The binder covers a surface of helices, loops and strands on a zinc finger CGNR domain-containing protein from Pseudomonadota, where nonpolar patches lie beside acidic and other polar side chains.

Target sequence: MTETSTLHFIGDDLALDFINSAYGVGDAHRDHFDSGDGVVAWMEAAGLPVSRLDADGRGRLWMAARSLRDTALELVEARKRGERGDPAALNRVLSLGQACHELVWNDDGSPSLALRQRADSPEALLLPVAEALGNLLAHVDFQLVRQCEGDACTLWFHDHTKAHHRRWCSQASCGNRMKVAAWRARKRG

Starting binder, a 67-residue minibinder: MRKEILKLMRKFYAGEFNSPDEFLEKIKKYADEMDEEFKRFVWGRASGALFLQNPSYSEELKEILDL

Folding the sequences together gives this model.
Amino acid sequence: MTETSTLHFIGDDLALDFINSAYGVGDAHRDHFDSGDGVVAWMEAAGLPVSRLDADGRGRLWMAARSLRDTALELVEARKRGERGDPAALNRVLSLGQACHELVWNDDGSPSLALRQRADSPEALLLPVAEALGNLLAHVDFQLVRQCEGDACTLWFHDHTKAHHRRWCSQASCGNRMKVAAWRARKRG
Amino acid sequence: MRKEILKLMRKFYAGEFNSPDEFLEKIKKYADEMDEEFKRFVWGRASGALFLQNPSYSEELKEILDL
């Protein structure tokens, strides 16, 4: 169950959950972004608004989502190493969120200026993810952005625990598996 | 309860609440029904956007979720 439909919304950060949309190694590797339909399904499960798209729109969303995920992982890894990454792809998505004022006429005939976020392209649907990534990179203590210590696990998370001791994507999975493996190794040895 | 919370989060990202206080008040109604895993899911969706508006909103969410 956790590996197929809702899995790996354990990053405690939308950008990390987005990176975790591909996970695992070898035969256990899975990628929710193997199609535009997969991206839409992921966004719906993640609680993000997604408009109805035709086939071309889904294709554009698919390519944009994979590109943004690649750059997100590169930026997170660079930040962990204390290095600069290339923000161009992230900044391109962020630029789609340029807020624009619109004059609207209220029911009583009076005018108002409303502030509207621009979301008129498939790529702009990824704006919440891009904003989460920017916030993560700029404002989060990266000592608390970690990969799961499970030996075959690729999942990233932001440790919000008060003691800053989180080592695993979840205790119910990798935490228990590694404790059992350590117990067995001590018993043999 | 999961369906209702997903609806609230989609409304939040669509800008359909009058303020973050309205969103937070509606989330609070469900806090006692959430297990720890789902609380972290909600946190991961909303905390960054709330913080960018005002850090006090993300701190309020943290208190609501008891994280």

All structures and binding effects here are computed predictions; none is measured in a laboratory. Each mutant is built from and compared with the reference, the best design so far.

## Mutant 1: position 13

Binder Tyr13, in helix 1, rests against target Leu48, Pro49 and Pro128. With Tyr13 to His, which binds more strongly, mutant or reference?

The mutant is predicted to, and becomes the reference. Histidine keeps those partners, while binder Arg10 gains a backbone hydrogen bond with target Gly47 and binder Ala14 reaches Pro49. The smaller ring may let the helix settle closer.

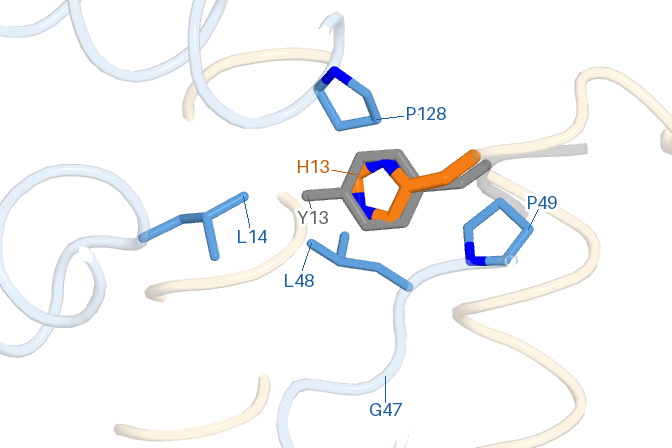
Tyr13 to His near target Leu48, Pro49 and Pro128, with the old side chain gray, the new one orange and target residues blue. Each close-up shows one of several predicted models, with close polar atoms joined by dashes; the description keeps to bonds found in a majority of the models.

## Mutant 2: position 13 again

Binder His13 occupies that same leucine and proline patch. Does His13 to Trp make a better or worse binder?

A far worse one, by prediction, with no reliable bound arrangement. The double ring is probably too bulky here.

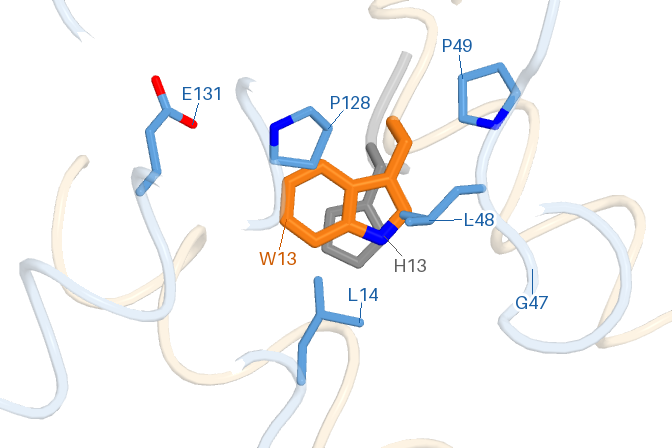
His13 to Trp near target Leu48, Pro49 and Pro128.

## Mutant 3: positions 6 and 10

In binder helix 1, Leu6 grazes target Ala45 to Gly47, and Arg10 lies along target Gly47 to Pro49. After Leu6 to Glu and Arg10 to Tyr, is binding up, down or flat?

Predicted binding is sharply down, and the binder cannot be placed with confidence. Either the new charge or the stiff ring could be responsible.

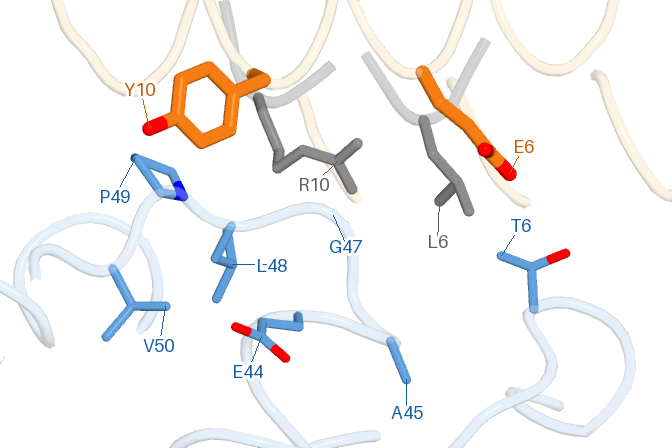
Arg10 to Tyr and Leu6 to Glu near target Ala45, Gly47, Leu48 and Pro49.

## Mutant 4: positions 6 and 45

Binder Leu6 is peripheral, whereas Arg45, in helix 3, forms a salt bridge with target Asp17, hydrogen-bonds to the Ala46 backbone and touches Phe9 and Leu14. Do Leu6 to Pro and Arg45 to Lys lose or gain affinity?

They lose much predicted affinity, leaving no dependable complex. Proline may disrupt helix 1, so lysine's own effect is unknown.

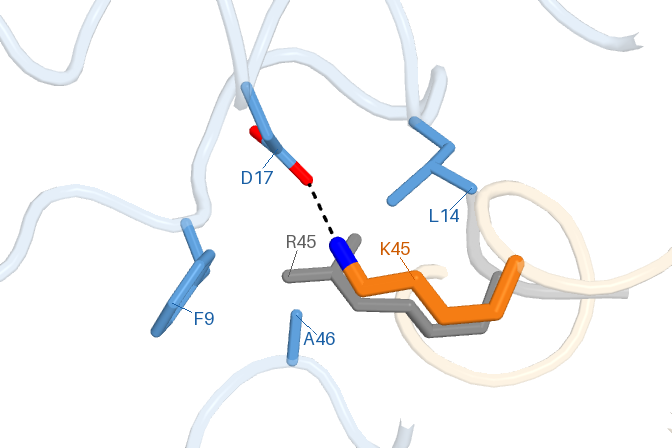
Arg45 to Lys near target Phe9, Leu14, Asp17 and Ala46.

## Mutant 5: positions 40 and 45

In binder helix 3, Arg40 pairs with target Asp12 and Arg45 with target Asp17. What would you expect from Arg40 to Lys with Arg45 to Phe?

Expect much weaker binding. Lys40 still touches Asp12, but both salt bridges vanish, Phe45 moves to target Gly47 and Leu48, and the binder shifts. Losing polar partners for both aspartates is a plausible cause.

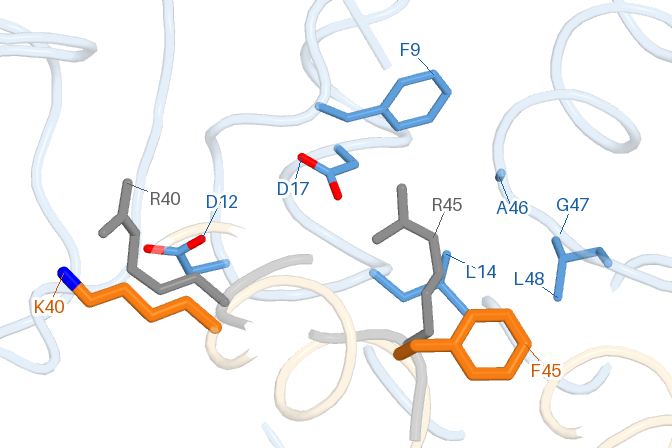
Arg45 to Phe and Arg40 to Lys near target Asp12, Asp17, Gly47 and Leu48.

## Mutant 6: position 9

Binder Met9, in helix 1, only brushes target Gly47. How does Met9 to Tyr rank against the reference?

The reference is predicted to bind far more strongly, and the mutant finds no convincing placement. Tyrosine's hydroxyl may lack room or a partner, though no contacts confirm this.

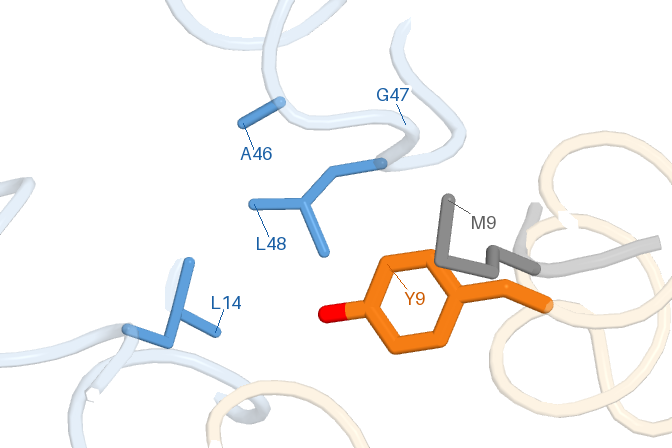
Met9 to Tyr near target Ala46, Gly47 and Leu48.

## Mutant 7: positions 10 and 41

Binder Arg10 lines target Gly47 to Pro49, and binder Phe41, in helix 3, meets target Phe9 and Ala46. Is the binder better or worse with Arg10 to His and Phe41 to His?

Much worse in the prediction, with its position uncertain. Histidine offers neither arginine's reach nor phenylalanine's nonpolar face, and either loss could matter.

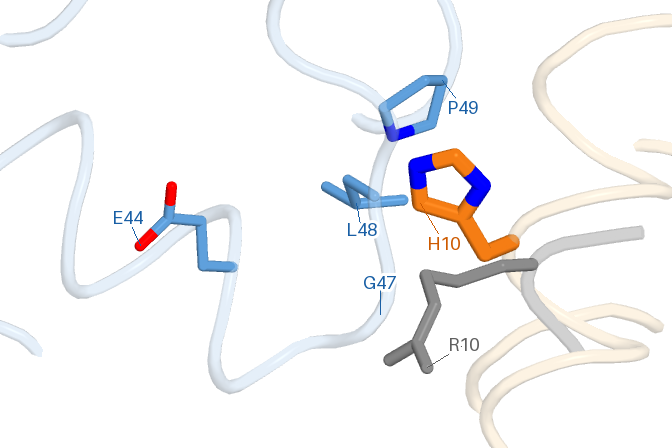
Arg10 to His near target Gly47, Leu48 and Pro49.

## Mutant 8: positions 40 and 44

Binder Arg40 pairs with target Asp12, while Gly44, one turn along, hydrogen-bonds backbone to backbone with target Leu14. Do Arg40 to Tyr and Gly44 to Asn send binding up, down or leave it flat?

Computed binding goes far down. Tyr40 touches target His160 and Asn44 bonds to the Asp12 backbone, but both original links disappear, as does binder Trp43's hydrogen bond to His160. A side chain at 44 may push the helix away, although the lost salt bridge could also explain it.

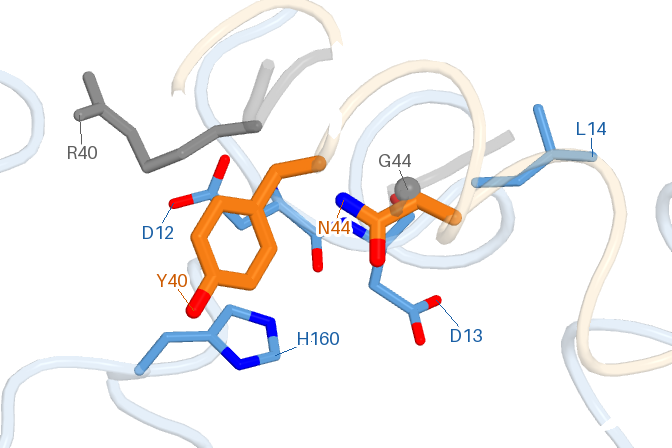
Gly44 to Asn and Arg40 to Tyr near target Asp12, Asp13, Leu14 and His160.

## Mutant 9: positions 9 and 47

Binder Met9 skims target Gly47, and binder Ser47, in helix 3, has no lasting contact. Is affinity lost or gained with Met9 to Phe and Ser47 to Gln?

Predicted affinity is gained, making this the reference. Binder Phe9 settles against Gly47 and binder Gln47 grazes target Asn135. The binder loop after helix 1 gains hydrogen bonds to target Arg116 and Asn106. Neither mutation can be credited alone, but tolerance of phenylalanine hints that tyrosine's hydroxyl is the trouble in mutant 6.

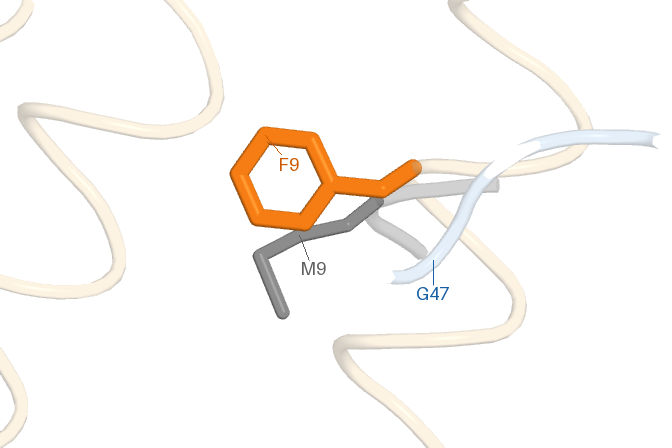
Met9 to Phe beside target Gly47.

## Mutant 10: positions 9 and 51

Binder Phe9 touches target Gly47, and binder Phe51, in helix 3, leans on target Asn135 and His139. What should follow from Phe9 to Leu with Phe51 to His?

Stronger binding is expected, and both mutations are carried forward. Leu9 keeps its contact, His51 adds a hydrogen bond to Asn135, and binder Gln47 now bonds to the target Asp12 backbone. A polar ring plausibly suits its polar neighbors, though leucine may contribute too.

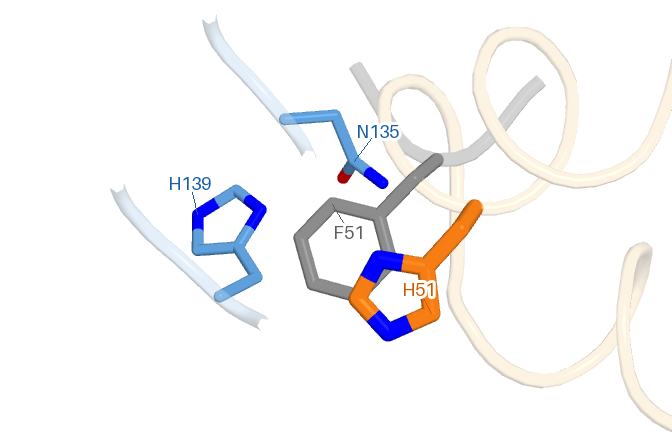
Phe51 to His near target Asn135 and His139.

## Mutant 11: positions 6 and 44

Binder Leu6 lightly touches target Glu44, Ala45 and Gly47, and binder Gly44 holds the target Leu14 backbone. Which binds more strongly, the reference or Leu6 to Lys with Gly44 to Phe?

The reference, by a wide predicted margin; the mutant has no trustworthy bound structure. A ring probably cannot fit where backbones meet so closely, but lysine may share the blame.

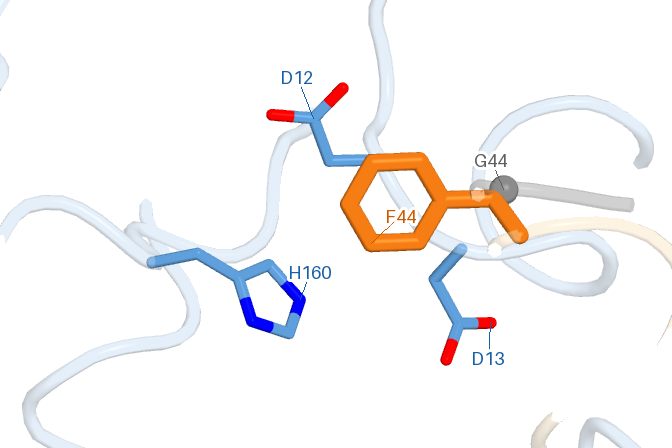
Gly44 to Phe near target Asp12, Asp13 and His160.

## Mutant 12: positions 13 and 16

Binder His13 sits on target Leu48, Pro49 and Pro128, and Glu16, in the following loop, brushes target Arg116. Do His13 to Tyr and Glu16 to Gln give a better or worse binder?

Neither: predicted binding is comparable, so the reference stays. Both positions keep their partners, although binder Ala14 leaves Pro49. Histidine's earlier advantage may depend on context, or Gln16 may offset its loss.

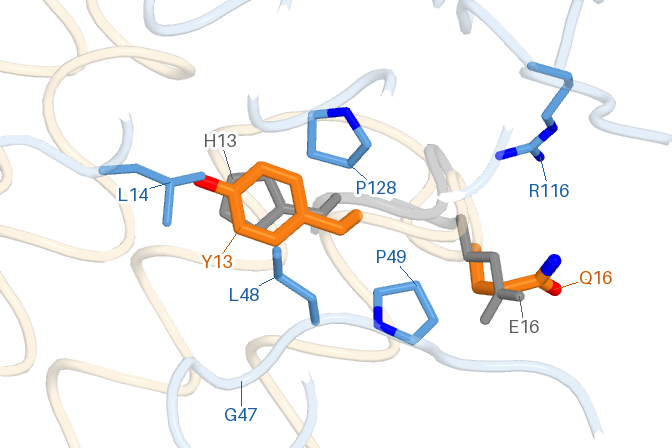
His13 to Tyr and Glu16 to Gln near target Leu48, Pro49, Arg116 and Pro128.

## Mutant 13: positions 15 and 52

The backbone of binder loop residue Gly15 bonds to target Arg116, and binder Leu52, in helix 3, contacts target Glu131 and Asn135. Up, down or flat after Gly15 to Val and Leu52 to Gly?

Flat, as modelled, and neither is kept. Val15 lies along target Leu115 to Gln117, while Gly52 makes only glancing contact and binder His51 loses Asn135. The gains and losses may cancel.

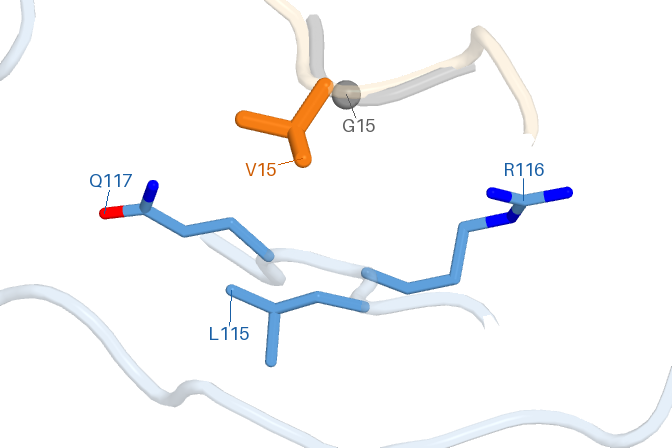
Gly15 to Val near target Leu115, Arg116 and Gln117.

## Mutant 14: position 47

Binder Gln47 hydrogen-bonds to target Asp13 and the Asp12 backbone. Does Gln47 to Pro lose or gain affinity?

The predicted loss is large. Proline makes neither bond and just grazes target Asn135. Since serine manages here without those bonds, distortion of helix 3 is probably part of the cost.

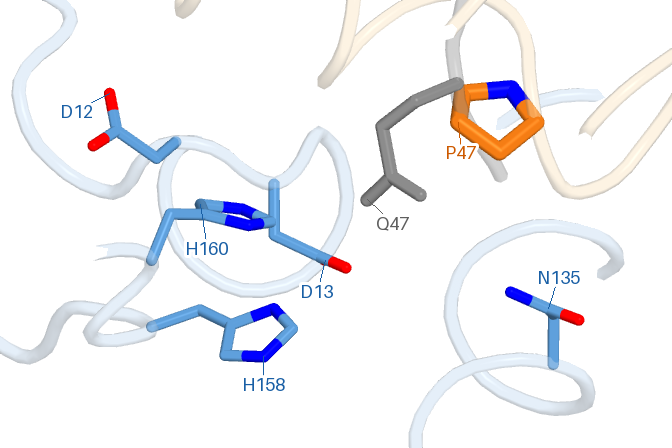
Gln47 to Pro near target Asp12, Asp13 and Asn135.

## Mutant 15: position 45

Binder Arg45 forms a salt bridge with target Asp17 and a hydrogen bond to the target Ala46 backbone. What would you expect of Arg45 to Gln?

Expect stronger binding, and a new reference. Glutamine hydrogen-bonds to Asp17 and gives up Ala46. The contacts alone do not explain the gain; a shorter polar side chain may fit more comfortably.

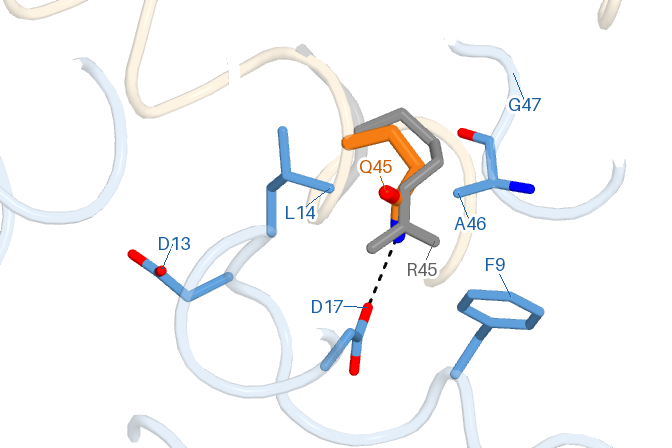
Arg45 to Gln near target Asp17 and Ala46.

## Mutant 16: positions 11 and 32

Binder Lys11, in helix 1, and Asp32, in helix 2, make no persistent target contact. How does Lys11 to Glu with Asp32 to Pro rank against the reference?

They look equivalent in the prediction, and the reference stands. Both new residues also stay clear of the target, which likely explains the tolerance.

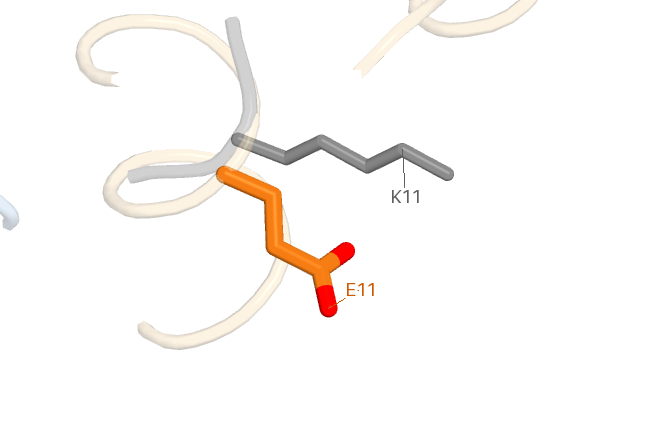
Lys11 to Glu, with no target residue near enough to draw.

## Mutant 17: position 45 again

Binder Gln45 hydrogen-bonds to target Asp17. Does Gln45 to Leu make the binder better or worse?

Far worse, the prediction says. Leucine touches target Phe9 and Ala46 but cannot bond to Asp17, and binder Phe41 loses Ala46. The aspartate apparently needs a polar partner, though not necessarily a charged one.

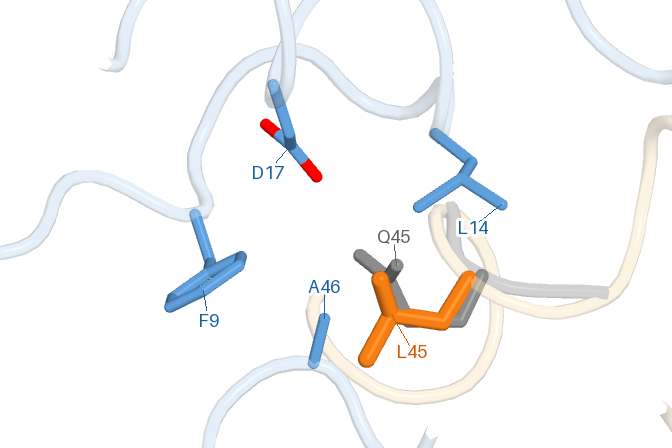
Gln45 to Leu near target Phe9, Asp17 and Ala46.

The best design overall is mutant 15, predicted to bind far better than the start, with a confidently modelled interface. It carries Met9 to Leu, Tyr13 to His, Arg45 to Gln, Ser47 to Gln and Phe51 to His.

Final sequence: MRKEILKLLRKFHAGEFNSPDEFLEKIKKYADEMDEEFKRFVWGQAQGALHLQNPSYSEELKEILDL

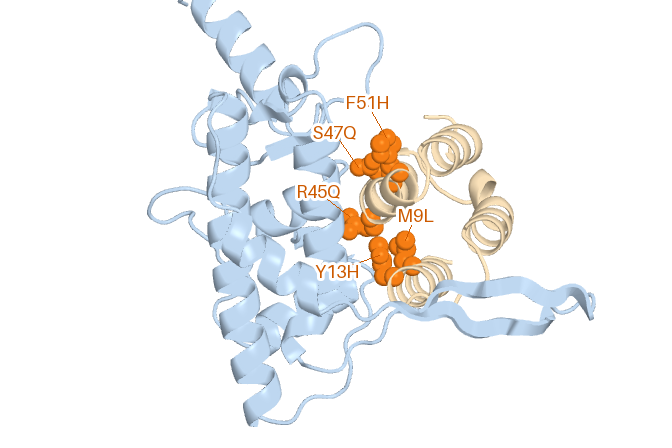
The final complex, with the target pale blue, the binder pale orange and side chains that differ from the start as orange spheres.

Along binder helix 1, the predictions favor nonpolar Leu or Phe at 9, Arg at 10 and a single ring, preferably His, at 13, together covering target Gly47 to Pro49 and Pro128. The following loop supplies hydrogen bonds to target Arg116 and Asn106.

Along binder helix 3, they favor polar partners for polar target residues: Arg40 for Asp12, Gln45 for Asp17, Gln47 for Asp12 and Asp13, and His51 for Asn135. Binder Phe41 covers target Phe9, Trp43 meets target His160, and Gly44 allows close approach to the target Leu14 backbone. Several of these preferences rest only on paired mutations or modelled contacts.

The predictions argue against Tyr at binder position 9, Trp at 13, Pro at 47 and nonpolar side chains at 45. With less certainty, they also discourage replacing the binder's Leu6, Arg10, Arg40 or Gly44.